The target is the plasmid stabilization system protein ParE, from Pseudomonadota.

Target sequence: MSAASYRVVFAPEARDQLAELEATIAAAGARQTAVKYVDAIVTFCEQLESFPFRGVPRDDLLPGLRVTHYRGRTVIAYRVTGETVAVLGIYYGGQDYPASFQPDPDD

Starting nanobody, numbered sequentially along the chain: QLQLVESGGGLVQAGGSMRLSCAASGSDSNNRMGWHRQAPGKQRELVAAILKSLTEYDDSVKGRFTISRDNTKNTVYLQMNSLKVEDTAVYYCARLDSLFKGDADYWGQGTQVTVSS

Predicted complex (target, then binder):
Amino acid sequence: MSAASYRVVFAPEARDQLAELEATIAAAGARQTAVKYVDAIVTFCEQLESFPFRGVPRDDLLPGLRVTHYRGRTVIAYRVTGETVAVLGIYYGGQDYPASFQPDPDD
Amino acid sequence: QLQLVESGGGLVQAGGSMRLSCAASGSDSNNRMGWHRQAPGKQRELVAAILKSLTEYDDSVKGRFTISRDNTKNTVYLQMNSLKVEDTAVYYCARLDSLFKGDADYWGQGTQVTVSS
Repeated sequence: MSAASYRVVFAPEARDQLAELEATIAAAGARQTAVKYVDAIVTFCEQLESFPFRGVPRDDLLPGLRVTHYRGRTVIAYRVTGETVAVLGIYYGGQDYPASFQPDPDD
Repeated sequence: QLQLVESGGGLVQAGGSMRLSCAASGSDSNNRMGWHRQAPGKQRELVAAILKSLTEYDDSVKGRFTISRDNTKNTVYLQMNSLKVEDTAVYYCARLDSLFKGDADYWGQGTQVTVSS
């Protein structure tokens, strides 16, 4: 089913991760590059309005969780509930995103 | 080059409403826009930001102000409801160069909003 009536929202954690990713890239030398990269990730997430089930199910991590990738390296974790697509997390640079849904054993 | 033109400011009584508009023209690949305000004797502060469906607001305006965007007109709006005297400021449309920190690299000319008691 391809329903254009889905609505994408960003959980507070995902918004914080986008801001942190941007700050990290900007600190590496190019603020304009950081802005464009993060903007492109948000645009990619909004495509889930039209393709909410494109991601791979990861119910093993969280019931209803799906995962898709932006340009192979950025993981987008999200969940579809009713007609809402909730982006739960944005992970980059080889971050261990499964740990975000499980306790860290080496705390 | 990017040009930002604000409109809609003026005088309004406390408790009233006002809508500001910001028409953007020129080059344009950055989709981030925001409204800042500067009260007399104070530093310019971010009021609201928008990146597509992502919005963020200063705590002092949450629930009263709404930022929105019409991409077909390249226009950003700030709907201000339940206005208070402390909202009196020059309001600037800006292109933001950081997510939700409010840094900006292009500014409009500003429009005065005066809220009277």

All structures and binding effects described here are predicted by a model, and none is an experimental measurement.

The first mutant, L51I+S98W, takes the starting nanobody as its baseline. Leu51 in CDR2 rests against target Asp39 and Val42, while Ser98 in CDR3 grazes target Glu22. The mutant is predicted to bind worse. The model cannot place it reliably, and the loss cannot be assigned to either mutation.

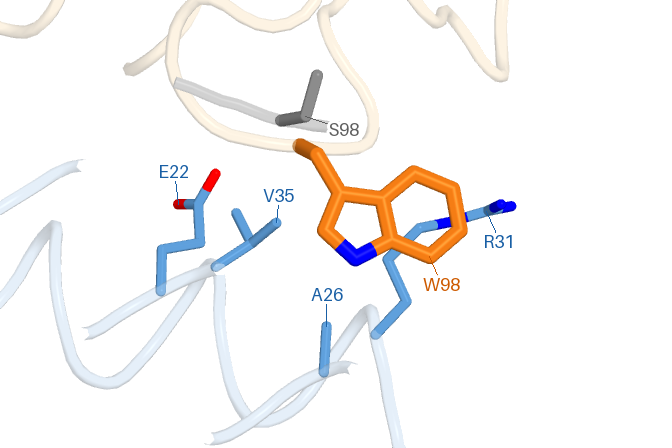
S98W is overlaid on the baseline pose, with the old side chain in gray, the new one in orange, and target Glu22, Ala26, Arg31 and Val35 in blue. These views use one predicted model apiece and draw its polar contacts as dashes; the text counts only contacts that most of the models share.

T55W enlarges a CDR2 threonine that brushes target Arg15. Predicted binding is about the same, so the baseline stays. Trp55 reaches target Arg7, but neighboring residues lose their packing against target Arg15, Asp39 and Thr43, which may cancel any gain.

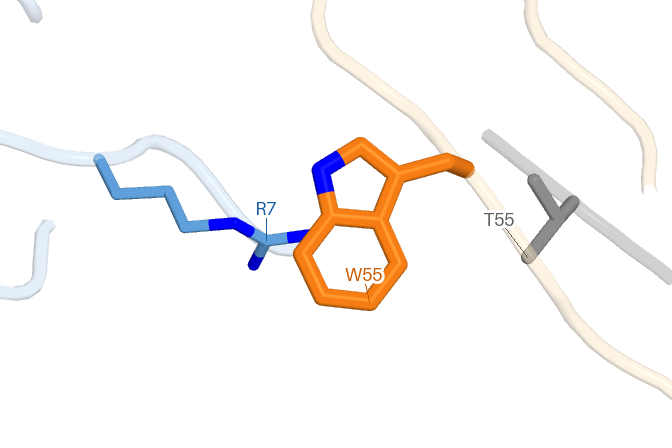
T55W is shown beside target Arg7.

L54V+D105R shortens CDR2 Leu54, which lies among target Phe10, Arg15 and Val42, and reverses the charge of CDR3 Asp105, which skims target Gln32. The pair comes out behind in the prediction, with no dependable pose. Valine may be too short for this largely hydrophobic patch, although the arginine could also be responsible.

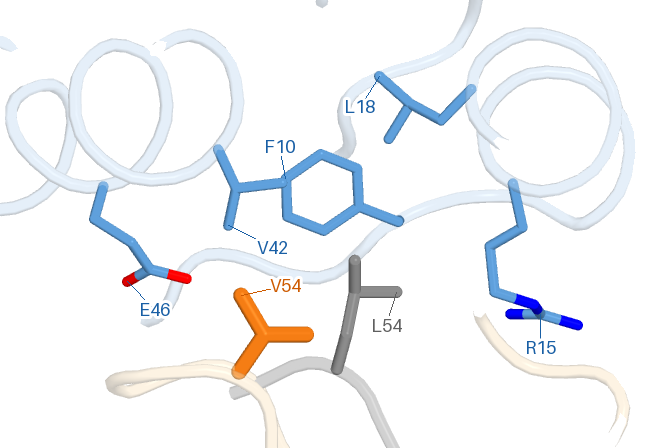
L54V is shown among target Phe10, Arg15, Leu18 and Val42.

R32N replaces a CDR1 arginine that forms salt bridges with target Glu22 and Asp39 and leans on target Val35. By the model, this mutant is less likely to bind. Its placement is uncertain, but asparagine presumably lacks the reach to preserve those contacts.

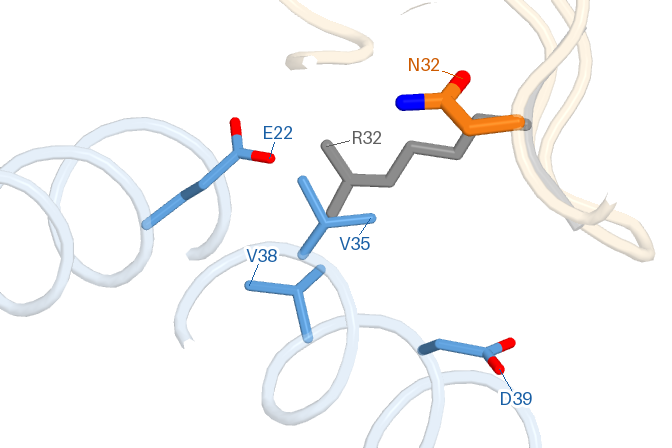
R32N is shown with target Glu22, Val35 and Asp39.

T55Q returns to the threonine at the edge of target Arg15. The prediction is essentially unchanged, and the mutation is not kept. Gln55 makes a backbone hydrogen bond with that arginine, while binder Lys52 loses contact with target Thr43. Position 55 appears permissive.

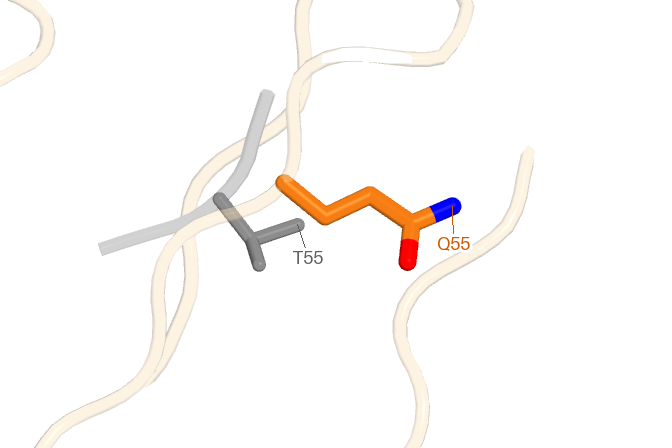
T55Q is shown with no target residue close enough to draw.

L51V+L99R alters the CDR2 leucine lying against target Asp39 and Val42, together with CDR3 Leu99, which contacts target Leu18 and makes a backbone hydrogen bond to target Glu22. The combination is predicted to bind worse and yields no reliable complex. Lost packing at 51 or a charge near hydrophobic surface at 99 could each explain this.

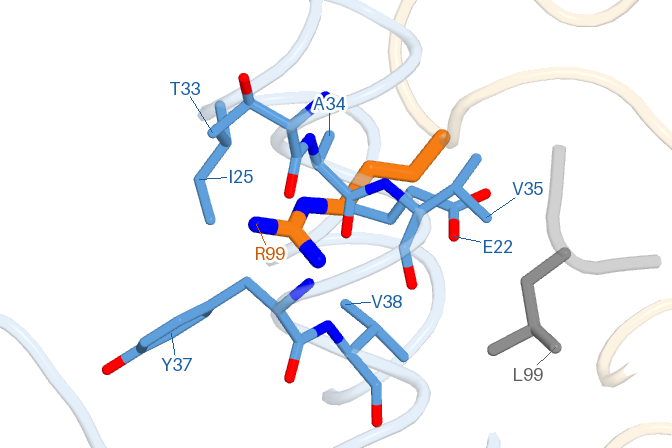
L99R is overlaid on the baseline pose near target Glu22, Ile25, Ala34 and Val38.

S29E+R32F changes CDR1 Ser29, which has no persistent target contact, and the arginine bridging target Glu22 and Asp39. The mutant comes out level in the prediction and is not retained. Phe32 still covers target Val35, and binder Lys52 gains a salt bridge to target Asp39. Bulk at 32 may therefore suffice when another residue supplies the charge, though Glu29 could contribute.

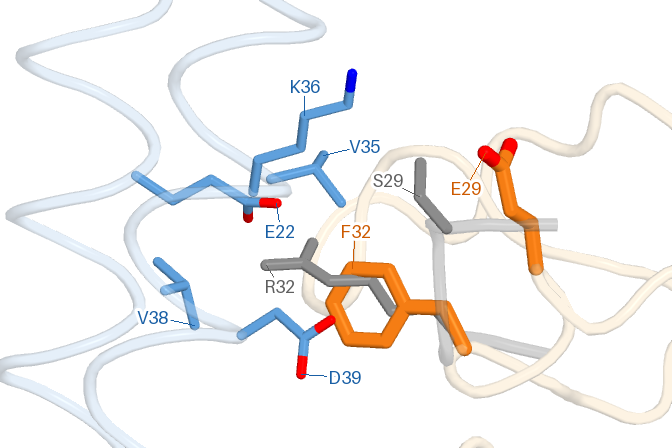
S29E+R32F is shown with target Glu22, Val35, Lys36 and Asp39.

R32D puts an acid in place of the same salt-bridging arginine. The model rates it less likely to bind and finds no convincing pose. Aspartate is probably both too short to cover target Val35 and repelled by the nearby target carboxylates.

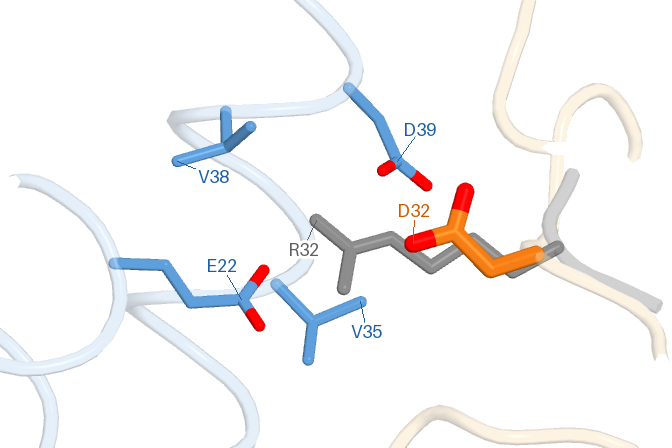
R32D is overlaid on the baseline pose beside target Glu22, Val35 and Asp39.

L99F places an aromatic ring where the CDR3 leucine meets target Leu18 and Glu22. This mutant is predicted to bind far better and becomes the baseline. Phe99 itself only grazes target Glu22, while binder Ser53 gains packing against target Val8 and a hydrogen bond to target Glu49. The ring may help indirectly by changing how the nanobody sits, since its own contacts do not explain the gain.

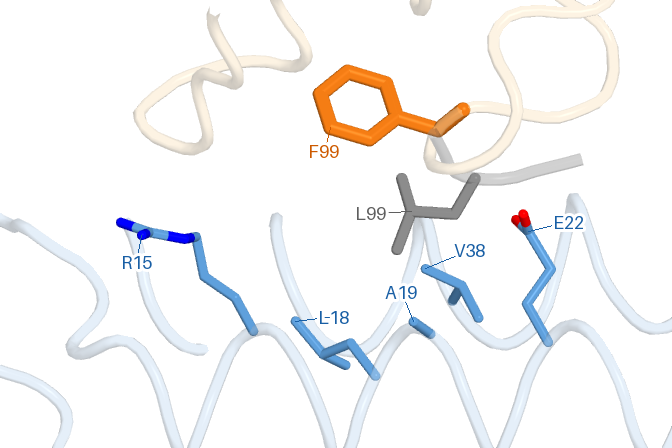
L99F is shown with target Leu18, Ala19, Glu22 and Val38.

S53Y enlarges that CDR2 serine, which touches target Val8 and hydrogen-bonds to target Glu46 and Glu49. In the prediction it falls behind the new baseline. Tyr53 packs more broadly, reaching target Arg7, and keeps the bond to Glu49. However, its hydrogen bonds to Glu46 disappear, as does a salt bridge between binder Glu56 and target Arg15. The added packing seems a poor trade for serine's close polar fit.

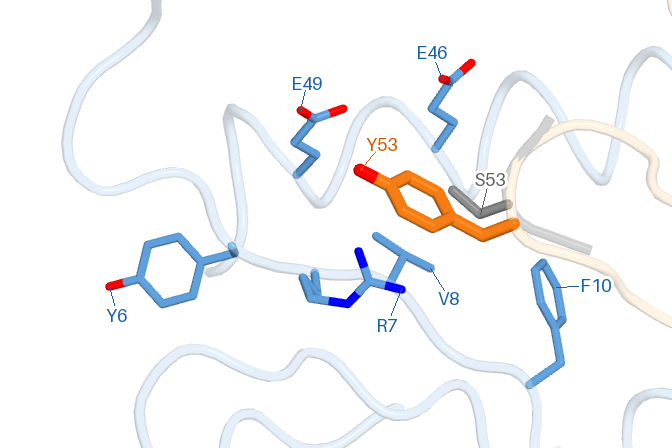
S53Y is shown with target Arg7, Val8, Glu46 and Glu49.

F99Y adds a hydroxyl to the CDR3 ring that skims target Glu22. The mutant is far less likely to bind, by the model. Tyr99 makes the same light contact, but binder Ser53 loses its hold on target Val8 and Glu49. The hydroxyl may disturb the seating that phenylalanine allows.

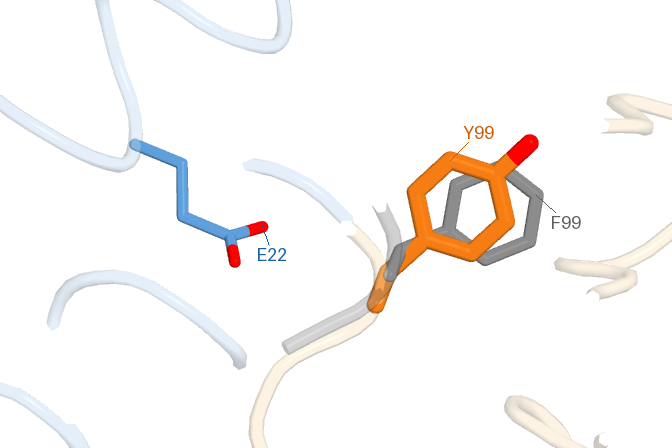
F99Y is shown beside target Glu22.

D97I replaces a CDR3 aspartate that paired with target Arg31 in the starting design but only brushes target Val35 in the baseline. It comes out ahead in the prediction and is carried forward. Ile97 touches target Arg31 and Val35 only lightly, so the benefit may lie in removing a poorly paired charge from the interface.

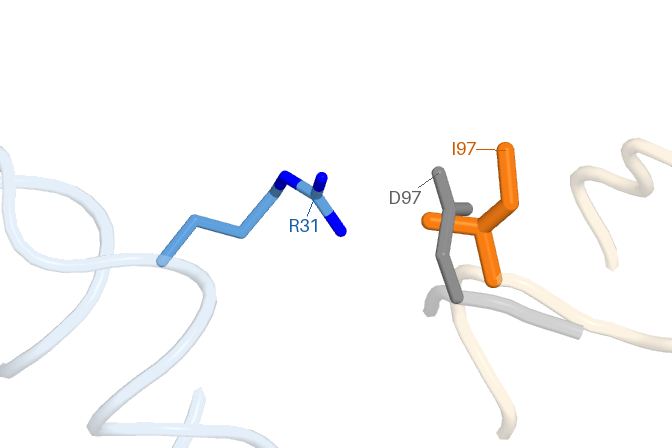
D97I is shown beside target Arg31.

I97A trims that isoleucine, which just reaches target Arg31 and Val35. Predicted binding hardly moves, and Ile97 stays. Ala97 still grazes target Val35, and binder Phe100 gains contact with target Val38. This tolerance suggests that losing the aspartate matters more than side-chain size.

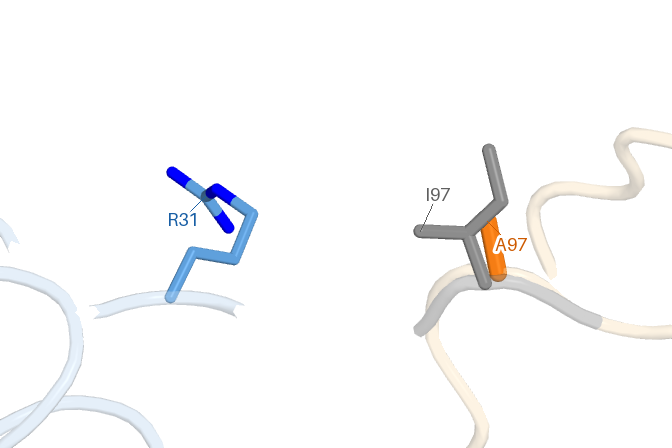
I97A is shown beside target Arg31.

F100L removes a CDR3 ring that lies across target Leu18, Ala19 and Glu22. The result is predicted to bind far worse, with no trustworthy pose. Leucine is also hydrophobic, but it probably cannot cover this helical surface as a broad, flat ring does.

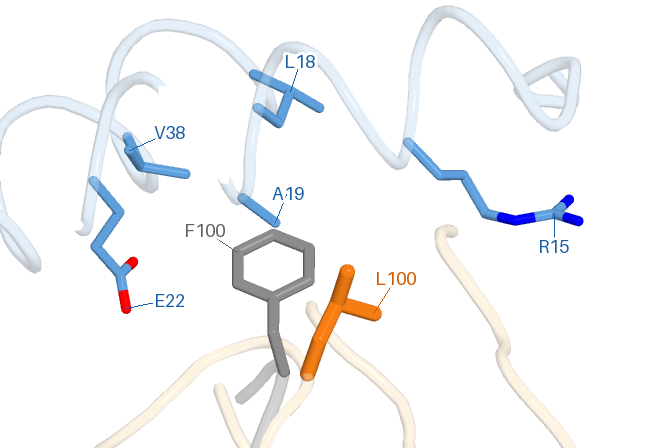
F100L is shown with target Arg15, Leu18, Ala19 and Glu22.

N31R+S98L changes CDR1 Asn31 and CDR3 Ser98, which make marginal contact with target Asp39 and Glu22, respectively. The model finds this mutant more likely to bind, and it becomes the baseline. The binder's new Arg31 remains peripheral, whereas Leu98 settles against target Glu22, Ala26 and Arg31. Target Glu22 loses its salt bridge to binder Arg32 but gains backbone hydrogen bonds from binder Phe99 and Phe100. The contacts suggest a better-seated CDR3, although neither mutation is tested alone.

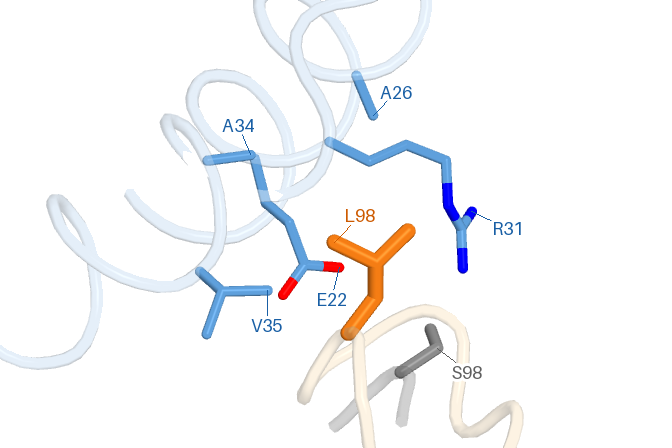
S98L is shown with target Glu22, Ala26 and Arg31.

R31H+F100Y alters binder Arg31, at the fringe of target Asp39, and Phe100, which now spans target Arg15, Leu18, Ala19 and Glu22. The pair comes out far behind in the prediction. His31 stays peripheral, Tyr100 keeps most of the ring's contacts and hydrogen-bonds to the backbone of target Arg15, and binder Lys52 loses contact with target Val42. Burying the hydroxyl may cost more than its bond returns, but an effect of the histidine cannot be excluded.

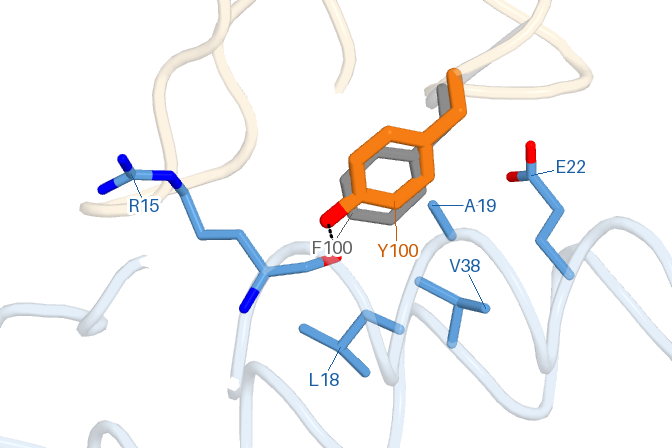
F100Y is shown with target Arg15, Leu18, Ala19 and Glu22.

E56R+D103P replaces CDR2 Glu56 and CDR3 Asp103, which form salt bridges with target Arg15 and Arg31, respectively. The mutant is predicted to bind worse. Both bridges vanish: Arg56 finds no lasting partner, and Pro103 only brushes target Arg31. Charge repulsion at 56, the missing acid at 103 or proline's constraint on the loop could each contribute.

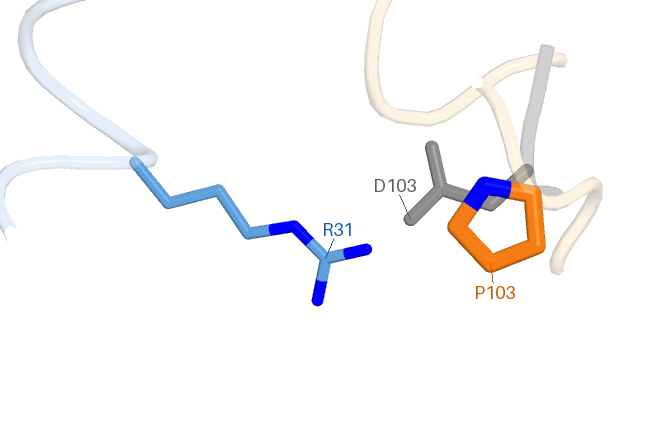
D103P is shown beside target Arg31.

E56W changes only the glutamate paired with target Arg15. The model rates it about as likely to bind as the baseline, which is retained. Trp56 makes no stable target contact, so this salt bridge appears dispensable, and its loss alone is unlikely to explain the previous result.

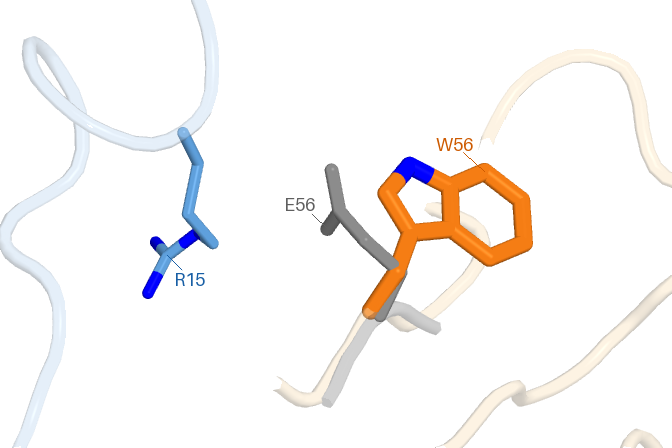
E56W is shown beside target Arg15.

The best design of the series carries N31R+D97I+S98L+L99F. It has a confidently modelled interface and is predicted to bind far better than the starting nanobody.

Final sequence: QLQLVESGGGLVQAGGSMRLSCAASGSDSNRRMGWHRQAPGKQRELVAAILKSLTEYDDSVKGRFTISRDNTKNTVYLQMNSLKVEDTAVYYCARLILFFKGDADYWGQGTQVTVSS

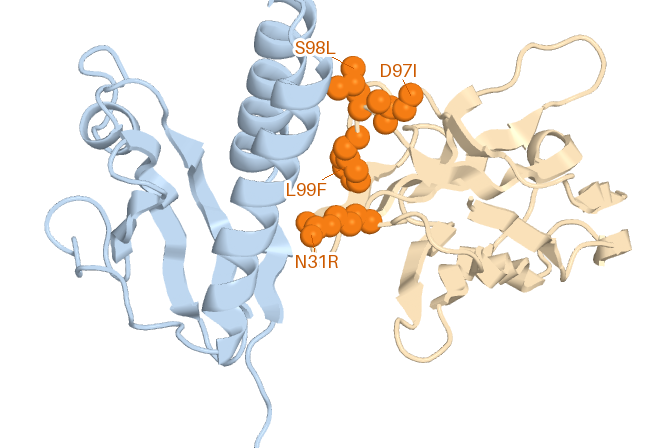
The final complex is shown with the target in pale blue, the binder in pale orange, and the side chains changed by N31R+D97I+S98L+L99F as orange spheres.

Against ParE, the predictions favor a hydrophobic CDR3 laid over the helical surface around target Leu18, Ala19 and Ala26, with the backbone of binder residues 99 to 101 hydrogen-bonded to target Glu22. Phenylalanine is preferred at both 99 and 100, and an uncharged residue such as isoleucine or alanine at 97. Binder Leu98 and Arg31 are supported as a pair, and Asp103 is best left to meet target Arg31, although its contribution is not isolated.

In the other loops, the model favors a long or bulky residue at 32 to cover target Val35, with a positive charge nearby for target Asp39. It also favors a small hydrogen-bonding serine at 53 facing target Glu46 and, on the evidence of double mutants, leucines at 51 and 54 around target Val42. Positions 55 and 56 tolerate some change without evident benefit. The substitutions to avoid, by these predictions, are short polar or acidic residues at 32, tyrosine at 53 or 99, and leucine or possibly tyrosine at 100.